Student: The target is a pyridoxamine 5'-phosphate oxidase N-terminal domain-containing protein from Lactobacillales: MMAKLNQAMKDMIAGELSYISTVDADGNPDVGPKISMRVLDDEHLIYNEMTGGQTQANINNNGKAIVAVANAKALKGFRFGGTAKLYTDGDYFDQAAKWAEGKFPAPKGAGVITIEKIWTLDPGPKAGKIFEE

The starting design is a 75-residue minibinder: NKYGITNEELIELAETGKKYNLDADEVVDFVLELLYHMYGGDEDLISAAKEAYKLLDDGEDDKAFDVVIEFIKKQ

Predicted starting complex, target first:
Amino acid sequence: MMAKLNQAMKDMIAGELSYISTVDADGNPDVGPKISMRVLDDEHLIYNEMTGGQTQANINNNGKAIVAVANAKALKGFRFGGTAKLYTDGDYFDQAAKWAEGKFPAPKGAGVITIEKIWTLDPGPKAGKIFEE
Amino acid sequence: NKYGITNEELIELAETGKKYNLDADEVVDFVLELLYHMYGGDEDLISAAKEAYKLLDDGEDDKAFDVVIEFIKKQ
């Protein structure tokens, strides 16, 4: 079941540094920033994979991912959990390449996250809970 | 949206990554993507980034750090 982004979530992704967390086959966690992380549509995030490092290896192994964004001064944040996949051709890849065209080198791949669960990090009674609206 | 990072901070990050043999793929890529936010579309940035990513692919980590550091110093 997919979860849908609302405008506040889209604004946070556009305005803040995204971190993606993945896990390898042995359960070792990995987390790193993905500056190109952005909204693809209401149910998907996309980033440009430039190096083919640990994030790519983990995604190719099991597809498990969580993307987090937060702004401490605004007291706002979200986590987007789901399934990630790396595309080296096709429509998603073409869109990632187009995004970089004329501005930055072409990516090695497009990392696409299908959002399945959303948690809010905002303070208050719903902090840390699965977002259902 | 700006991350509030200065060129001095980027140079320090890149030089620290080189000095301590940190993971070049992660560090060089992070610095380059930040530079994209600062100078995206700049012809010299695109050229430096293409060179740096190729050097990373070839396993020339020290040279990839050098390309990025030299680009930032010229700004």
């Amino acid at each position: 079941m997919m979860a849908k982004l609302n405008q506040a979530m889209k604004d946070m992704i556009a305005g803040e540094l995204s971190y993606i967390s993945t896990v390898d086959a042995d359960g070792n966690p990995d987390v790193g920033p993905k500056i190109s992380m952005r909204v693809l549509d209401d149910e998907h995030l996309i980033y440009n994979e430039m190096t083919g490092g640990q994030t790519q290896a983990n995604i190719n192994n099991n597809g498990k991912a969580i993307v987090a964004v937060a702004n401490a001064k605004a007291l706002k944040g979200f986590r987007f959990g789901g399934t990630a996949k790396l595309y080296t051709d096709g429509d998603y890849f073409d869109q990632a390449a187009k995004w970089a065209e004329g501005k930055f080198p072409a990516p090695k791949g497009a990392g696409v996250i299908t959002i399945e669960k959303i948690w809010t990090l905002d303070p208050g009674p719903k902090a840390g809970k699965i977002f259902e609206e | 949206n700006k991350y509030g990072i200065t060129n001095e901070e980027l140079i320090e990050l890149a030089e620290t990554g080189k000095k301590y043999n940190l993971d070049a793929d992660e560090v060089v890529d992070f610095v380059l993507e930040l530079l994209y936010h600062m100078y995206g579309g700049d012809e010299d940035l695109i050229s430096a980034a293409k060179e740096a990513y190729k050097l990373l692919d070839d396993g020339e980590d020290d040279k990839a750090f050098d390309v990025v550091i030299e680009f930032i110093k010229k700004q």

How does it sit?

Tutor: All structures and binding effects here are predicted rather than measured. On the binder's helix 2, D25 and D29 touch target T51, F30 and L34 lie against target I35, and L32 and Y36 meet target F104. Binder E33 reaches both I35 and F104. Helix 3 adds Y53 against target M50, T51, F104 and P105, and D57 forms a salt bridge with target K108. This design is the baseline until a mutant beats it.

Student: True or false: with N1E+D25S, the binder no longer binds as well as the baseline.

Tutor: True, it is predicted to bind far less well. Binder N1, in a loop, has no stable target contact, while D25 rests on target T51. Serine is shorter and uncharged, but the mutant has no reliable placement, so neither swap can be singled out.

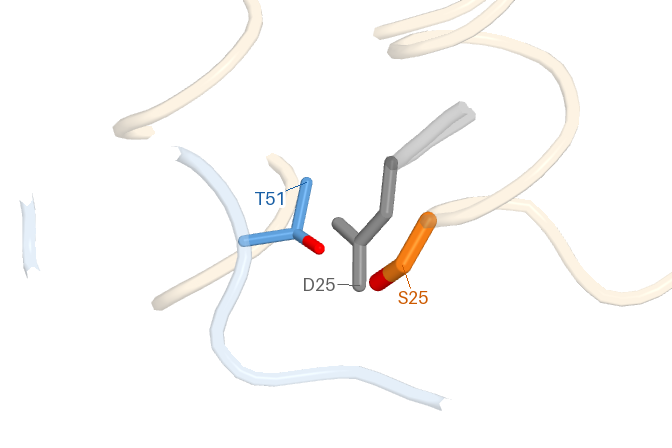
Binder D25S near target T51, with the old side chain gray, the new one orange and target residues blue. Each close-up shows one of several predicted models, with close polar atoms joined by dashes; the text goes by what most predictions agree on, which may be fewer bonds.

Student: Assuming N1L+E33T were built, would it beat the baseline?

Tutor: Probably not; it is expected to fall short. Besides its packing, binder E33 hydrogen-bonds to the backbone of target S36. Threonine may lack the reach, though the mutant's position is uncertain and N1 changes too.

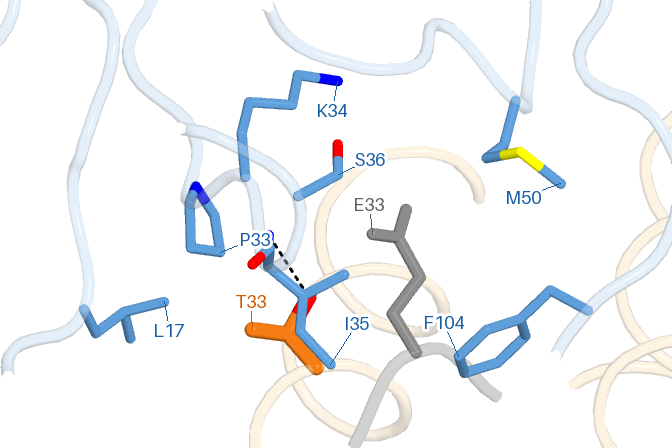
Binder E33T near target I35, S36 and F104.

Student: Rate L32Y+K50I as a modification to binding.

Tutor: Very harmful, by the prediction. Binder L32 touches target F104, and K50 on helix 3 touches target P105. Tyrosine could crowd that loop, and isoleucine lacks lysine's flexibility, but no dependable arrangement emerges to check either idea.

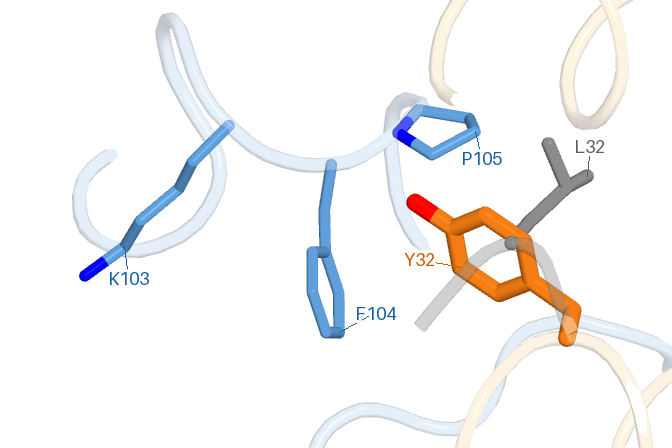
Binder L32Y near target K103, F104 and P105.

Student: Does L32D+Y36Q improve complementarity at the interface?

Tutor: No, modelled binding worsens greatly, with no clear docking. Both original residues cover target F104, and Y36 also meets target W99 and K103. Polar replacements, especially a charged aspartate, plausibly suit these greasy surfaces poorly.

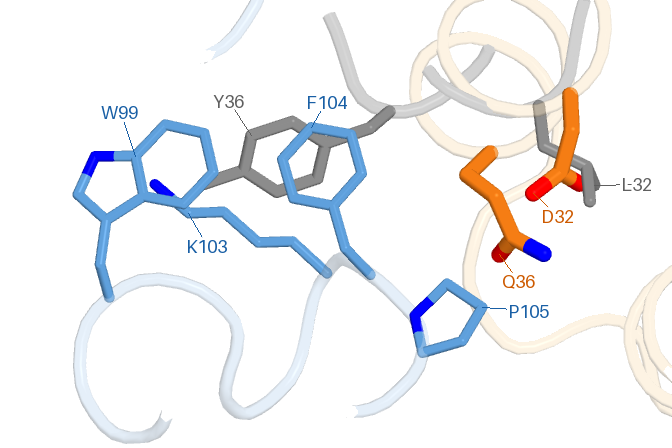
Binder L32D+Y36Q near target W99, K103, F104 and P105.

Student: How would D25E+K50I change the interaction?

Tutor: It is predicted to weaken it sharply. The original residues touch target T51 and P105 respectively; where the new ones land is unclear. Glutamate keeps the charge but adds length. K50I appears again, though without being isolated.

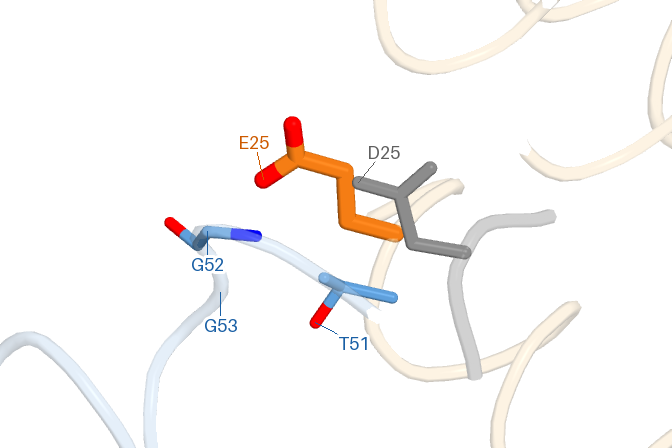
Binder D25E near target T51, G52 and G53.

Student: Is binding better after G41N+D57F, or not?

Tutor: Not. Computed binding is far worse, and the placement is unresolved. Binder G41, in a loop, shares a backbone hydrogen bond with target K103, which may rely on glycine's flexibility. Phenylalanine also cannot replace D57's salt bridge to target K108.

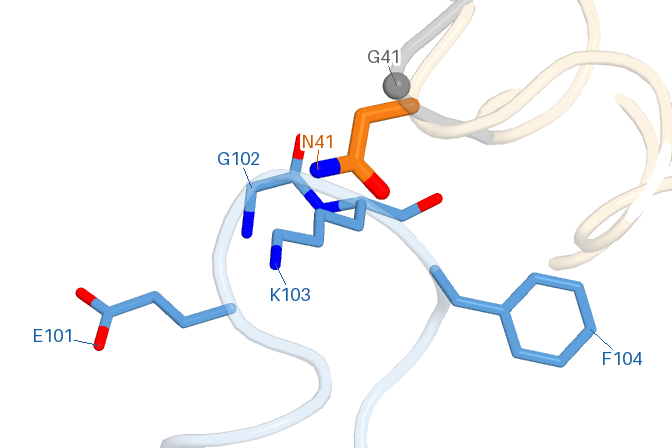
Binder G41N, laid onto the baseline's pose, near target G102, K103 and F104.

Student: True or false: with D29I+L56I, binding falls below the baseline's.

Tutor: True, it is predicted to fall far below. Binder D29 leans on target T51, which L56 on helix 3 only grazes. Isoleucine branches close to the backbone and may fit these helices awkwardly, but there is no trustworthy complex to confirm that.

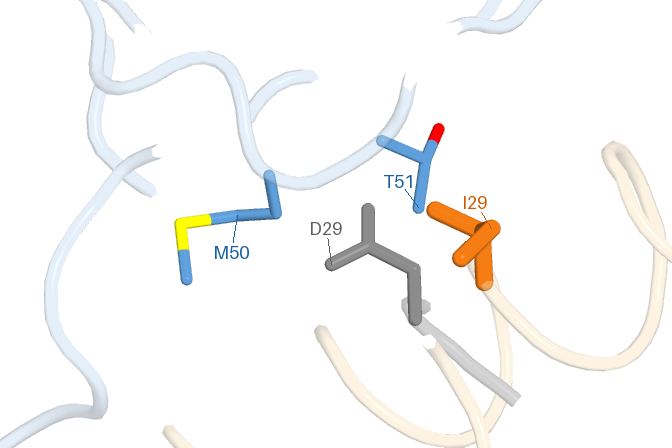
Binder D29I near target M50 and T51.

Student: If F30R were built, would it outdo the baseline?

Tutor: Probably not; it is expected to fall far short, with no settled fit. Binder F30 lays its ring on target P33 and I35. As a lone swap, this suggests that the nonpolar patch accommodates charged arginine poorly.

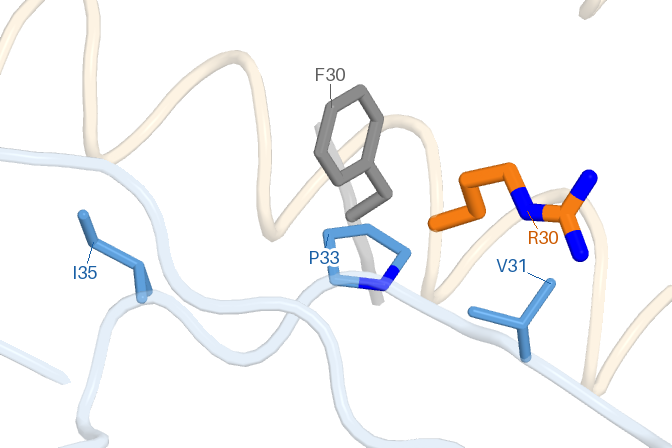
Binder F30R near target V31, P33 and I35.

Student: How do you rate M38D?

Tutor: Beneficial in the prediction, so it joins the baseline. Neither residue at this helix 2 position keeps a target contact. Elsewhere, binder L45 gains contact with target F104, A49 loses it, and E33 drops its hydrogen bond to target S36. These shifts don't clearly explain the gain.

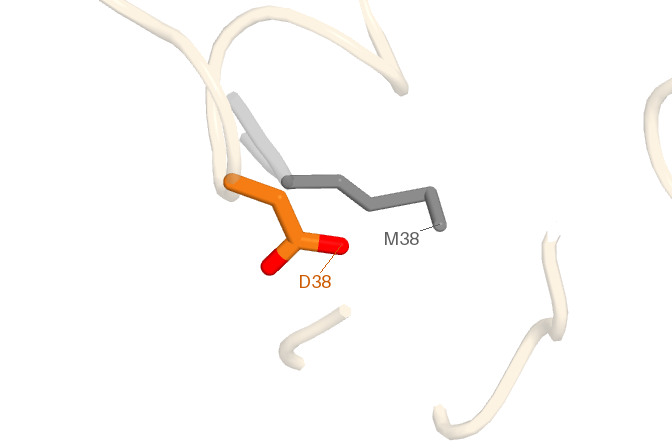
Binder M38D, with no target residue close enough to draw.

Student: Does E33D make the interface more complementary?

Tutor: No, predicted binding worsens. Aspartate keeps target I35 but no longer reaches F104. Binder F30 picks up target L17 and binder A49 regains target F104, without making up the difference. With charge unchanged, length seems to matter.

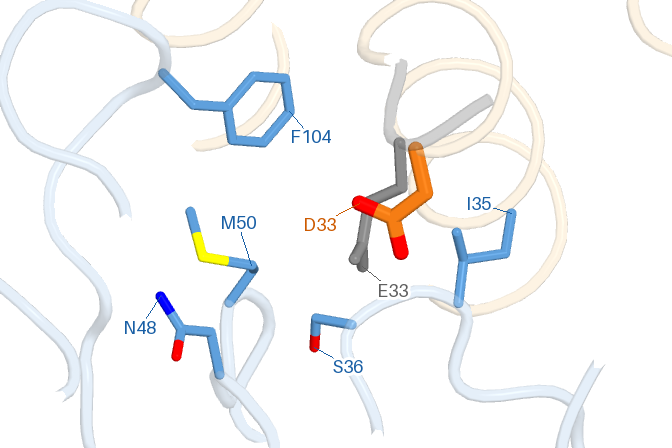
Binder E33D near target I35, S36 and F104.

Student: How would K50L+D57Y affect the interaction?

Tutor: It is expected to weaken it greatly, leaving the docking uncertain. Leucine replaces the lysine lying on target P105, and tyrosine removes the negative charge paired with target K108. Either could be responsible.

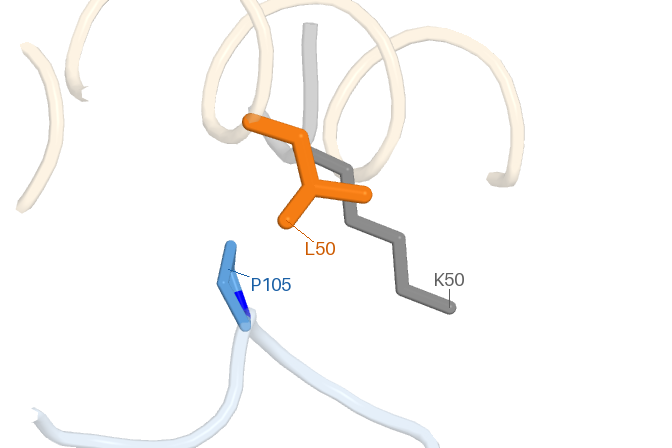
Binder K50L near target P105.

Student: Is binding better after D29S+D57Y?

Tutor: No, it is modelled as much worse, with no convincing placement. Serine offers less side chain to target T51, and the salt bridge to target K108 is again impossible. That recurring loss is suggestive, but it comes with another swap each time.

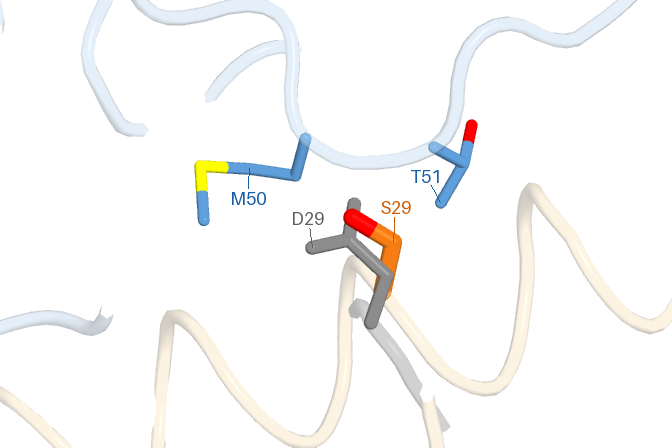
Binder D29S near target M50 and T51.

Student: True or false: Y36D+Y53F binds less well than the baseline.

Tutor: True, and by a large predicted margin. Aspartate puts a charge where binder Y36 meets target W99, K103 and F104. Binder Y53, against target M50, F104 and P105, loses only its hydroxyl. The first swap is chemically bigger, but the mutant's contacts are too uncertain to assign blame.

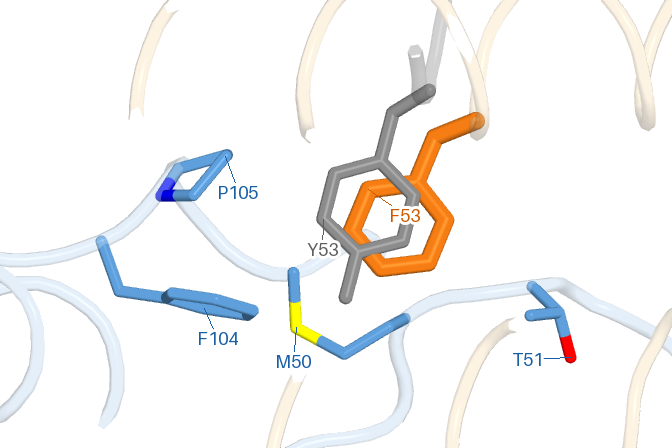
Binder Y53F near target M50, T51, F104 and P105.

Student: Assuming F30Y+A49T were made, would it bind better?

Tutor: Probably not; it is predicted to trail badly, without a well-defined complex. Binder F30 faces target P33 and I35, and A49 on helix 3 faces target P105. Each swap adds bulk and a hydroxyl, which these nonpolar contacts may not tolerate.

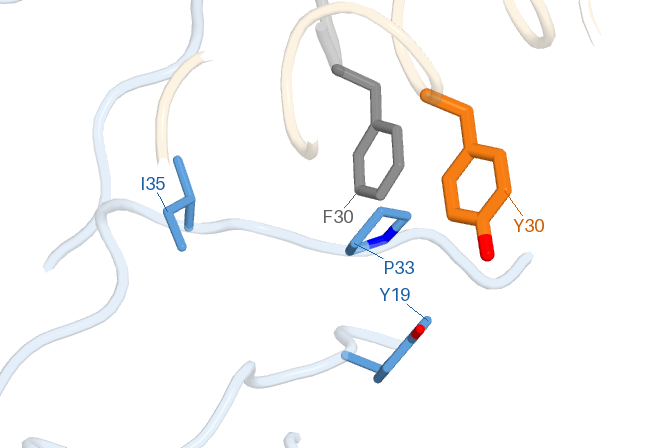
Binder F30Y near target Y19, P33 and I35.

Student: Rate E33V for binding.

Tutor: Harmful, according to the prediction. Valine still touches target I35 and F104, so the contacts alone don't explain it. Threonine, aspartate and valine are all shorter than glutamate, hinting that its reach helps.

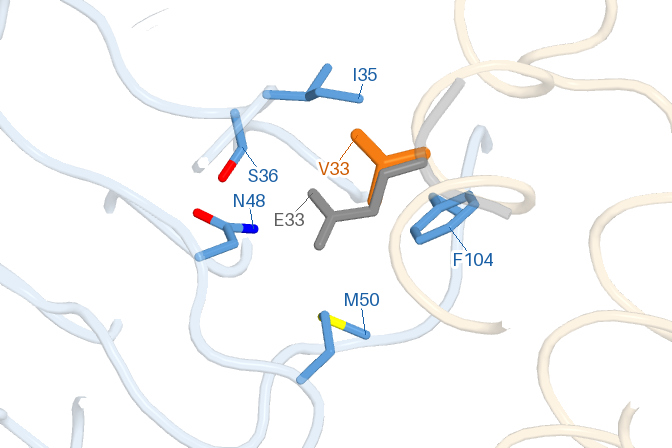
Binder E33V near target I35, S36 and F104.

Student: Does I46N improve the fit?

Tutor: No, computed binding worsens greatly. Binder I46, on helix 3, presses against target K103, whereas asparagine merely brushes target F104 and P105. Binder G41 loses its backbone bond, and E33 and L45 lose target F104. Binder E26 gains a salt bridge to target K34 but also nears the like-charged target D30. Isoleucine may hold the target's loop in register by covering the lysine's hydrocarbon stem.

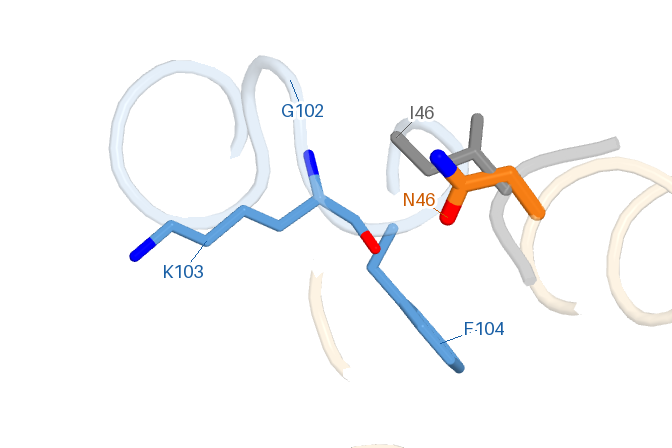
Binder I46N near target G102, K103 and F104.

Student: What would G40Q+D57N do to the interaction?

Tutor: It is predicted to weaken it. In the binder's loop, glutamine settles against target K103, which glycine hardly reaches. However, the salt bridge to target K108 becomes a hydrogen bond, and binder L32 leaves target F104. Those losses may outweigh the added packing.

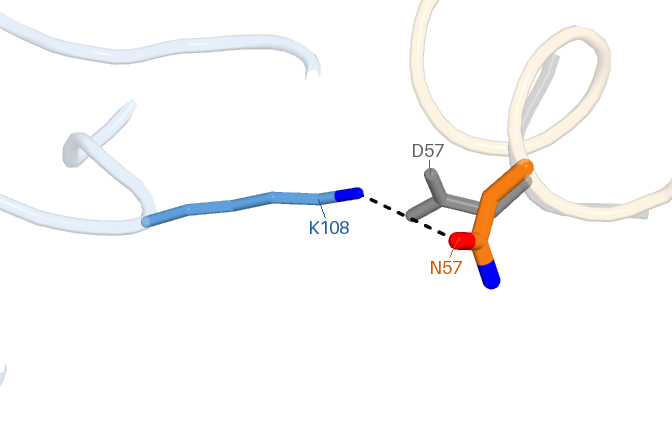
Binder D57N near target K108.

Student: Is binding better after H37M+L45F, or not?

Tutor: Better, the prediction says, and both swaps enter the baseline. On helix 2, methionine only skims target I35, where histidine makes fuller contact. On helix 3, phenylalanine keeps leucine's contact with target F104. Pairing two aromatic rings could help, though neither swap is tested alone.

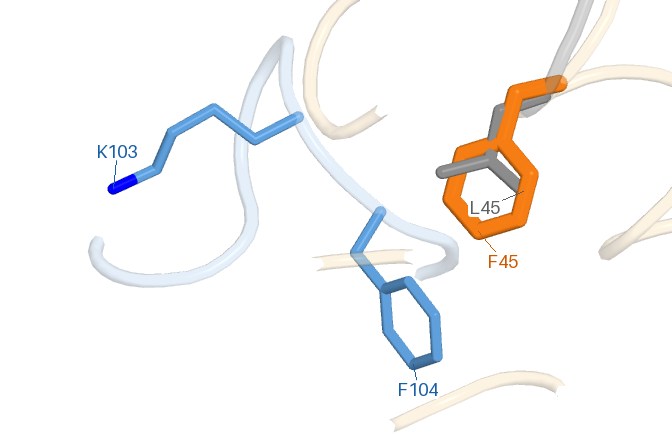
Binder L45F near target K103 and F104.

Student: True or false: with A14L+Y36A, the binder no longer matches the baseline.

Tutor: False; it is predicted to bind better, and both swaps are kept. Binder position 14, on helix 1, has no lasting target contact before or after. Alanine at 36 retains target F104 while giving up W99 and K103. Perhaps a small nonpolar residue leaves the target's loop more room, or leucine steadies the binder's fold; the contacts don't settle it.

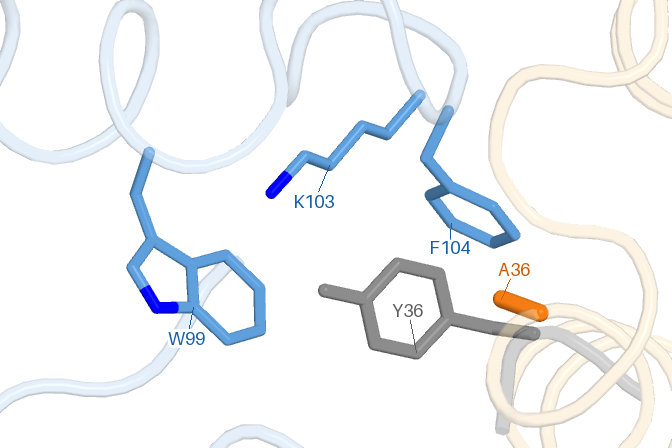
Binder Y36A near target W99, K103 and F104.

Student: Which design comes out best?

Tutor: The one carrying A14L+Y36A+H37M+M38D+L45F. It is predicted to bind far better than the start, with a confidently modelled interface: NKYGITNEELIELLETGKKYNLDADEVVDFVLELLAMDYGGDEDFISAAKEAYKLLDDGEDDKAFDVVIEFIKKQ

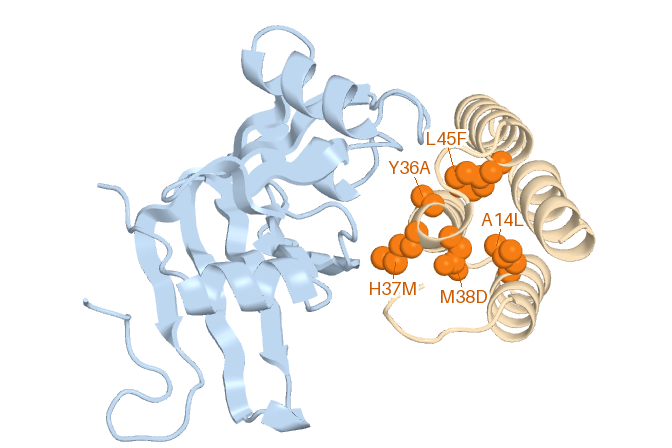
The final complex, target pale blue and binder pale orange, with side chains that differ from the start as orange spheres.

Student: So what does this target want from a binder?

Tutor: The predictions favor nonpolar cover over two patches. Target F104 and P105 are enclosed by binder L32, a small A36, aromatic F45 and Y53, A49 and K50, with hydrophobic I46 against neighboring target K103. Target L17, P33 and I35 take a phenylalanine at binder position 30, supported by Y3 and L34.

They also favor keeping the polar anchors: a long glutamate at 33, whose hydrogen bond to target S36 is back in the final design, glycine at 41 for the backbone of target K103, and an acid at 57 for target K108. Binder D25 and D29 stay beside target T51.

The clearest things to avoid are arginine at 30, a shorter side chain at 33 and asparagine at 46. Paired swaps also caution, less firmly, against aspartate at 32 or 36 and against replacing K50 or D57.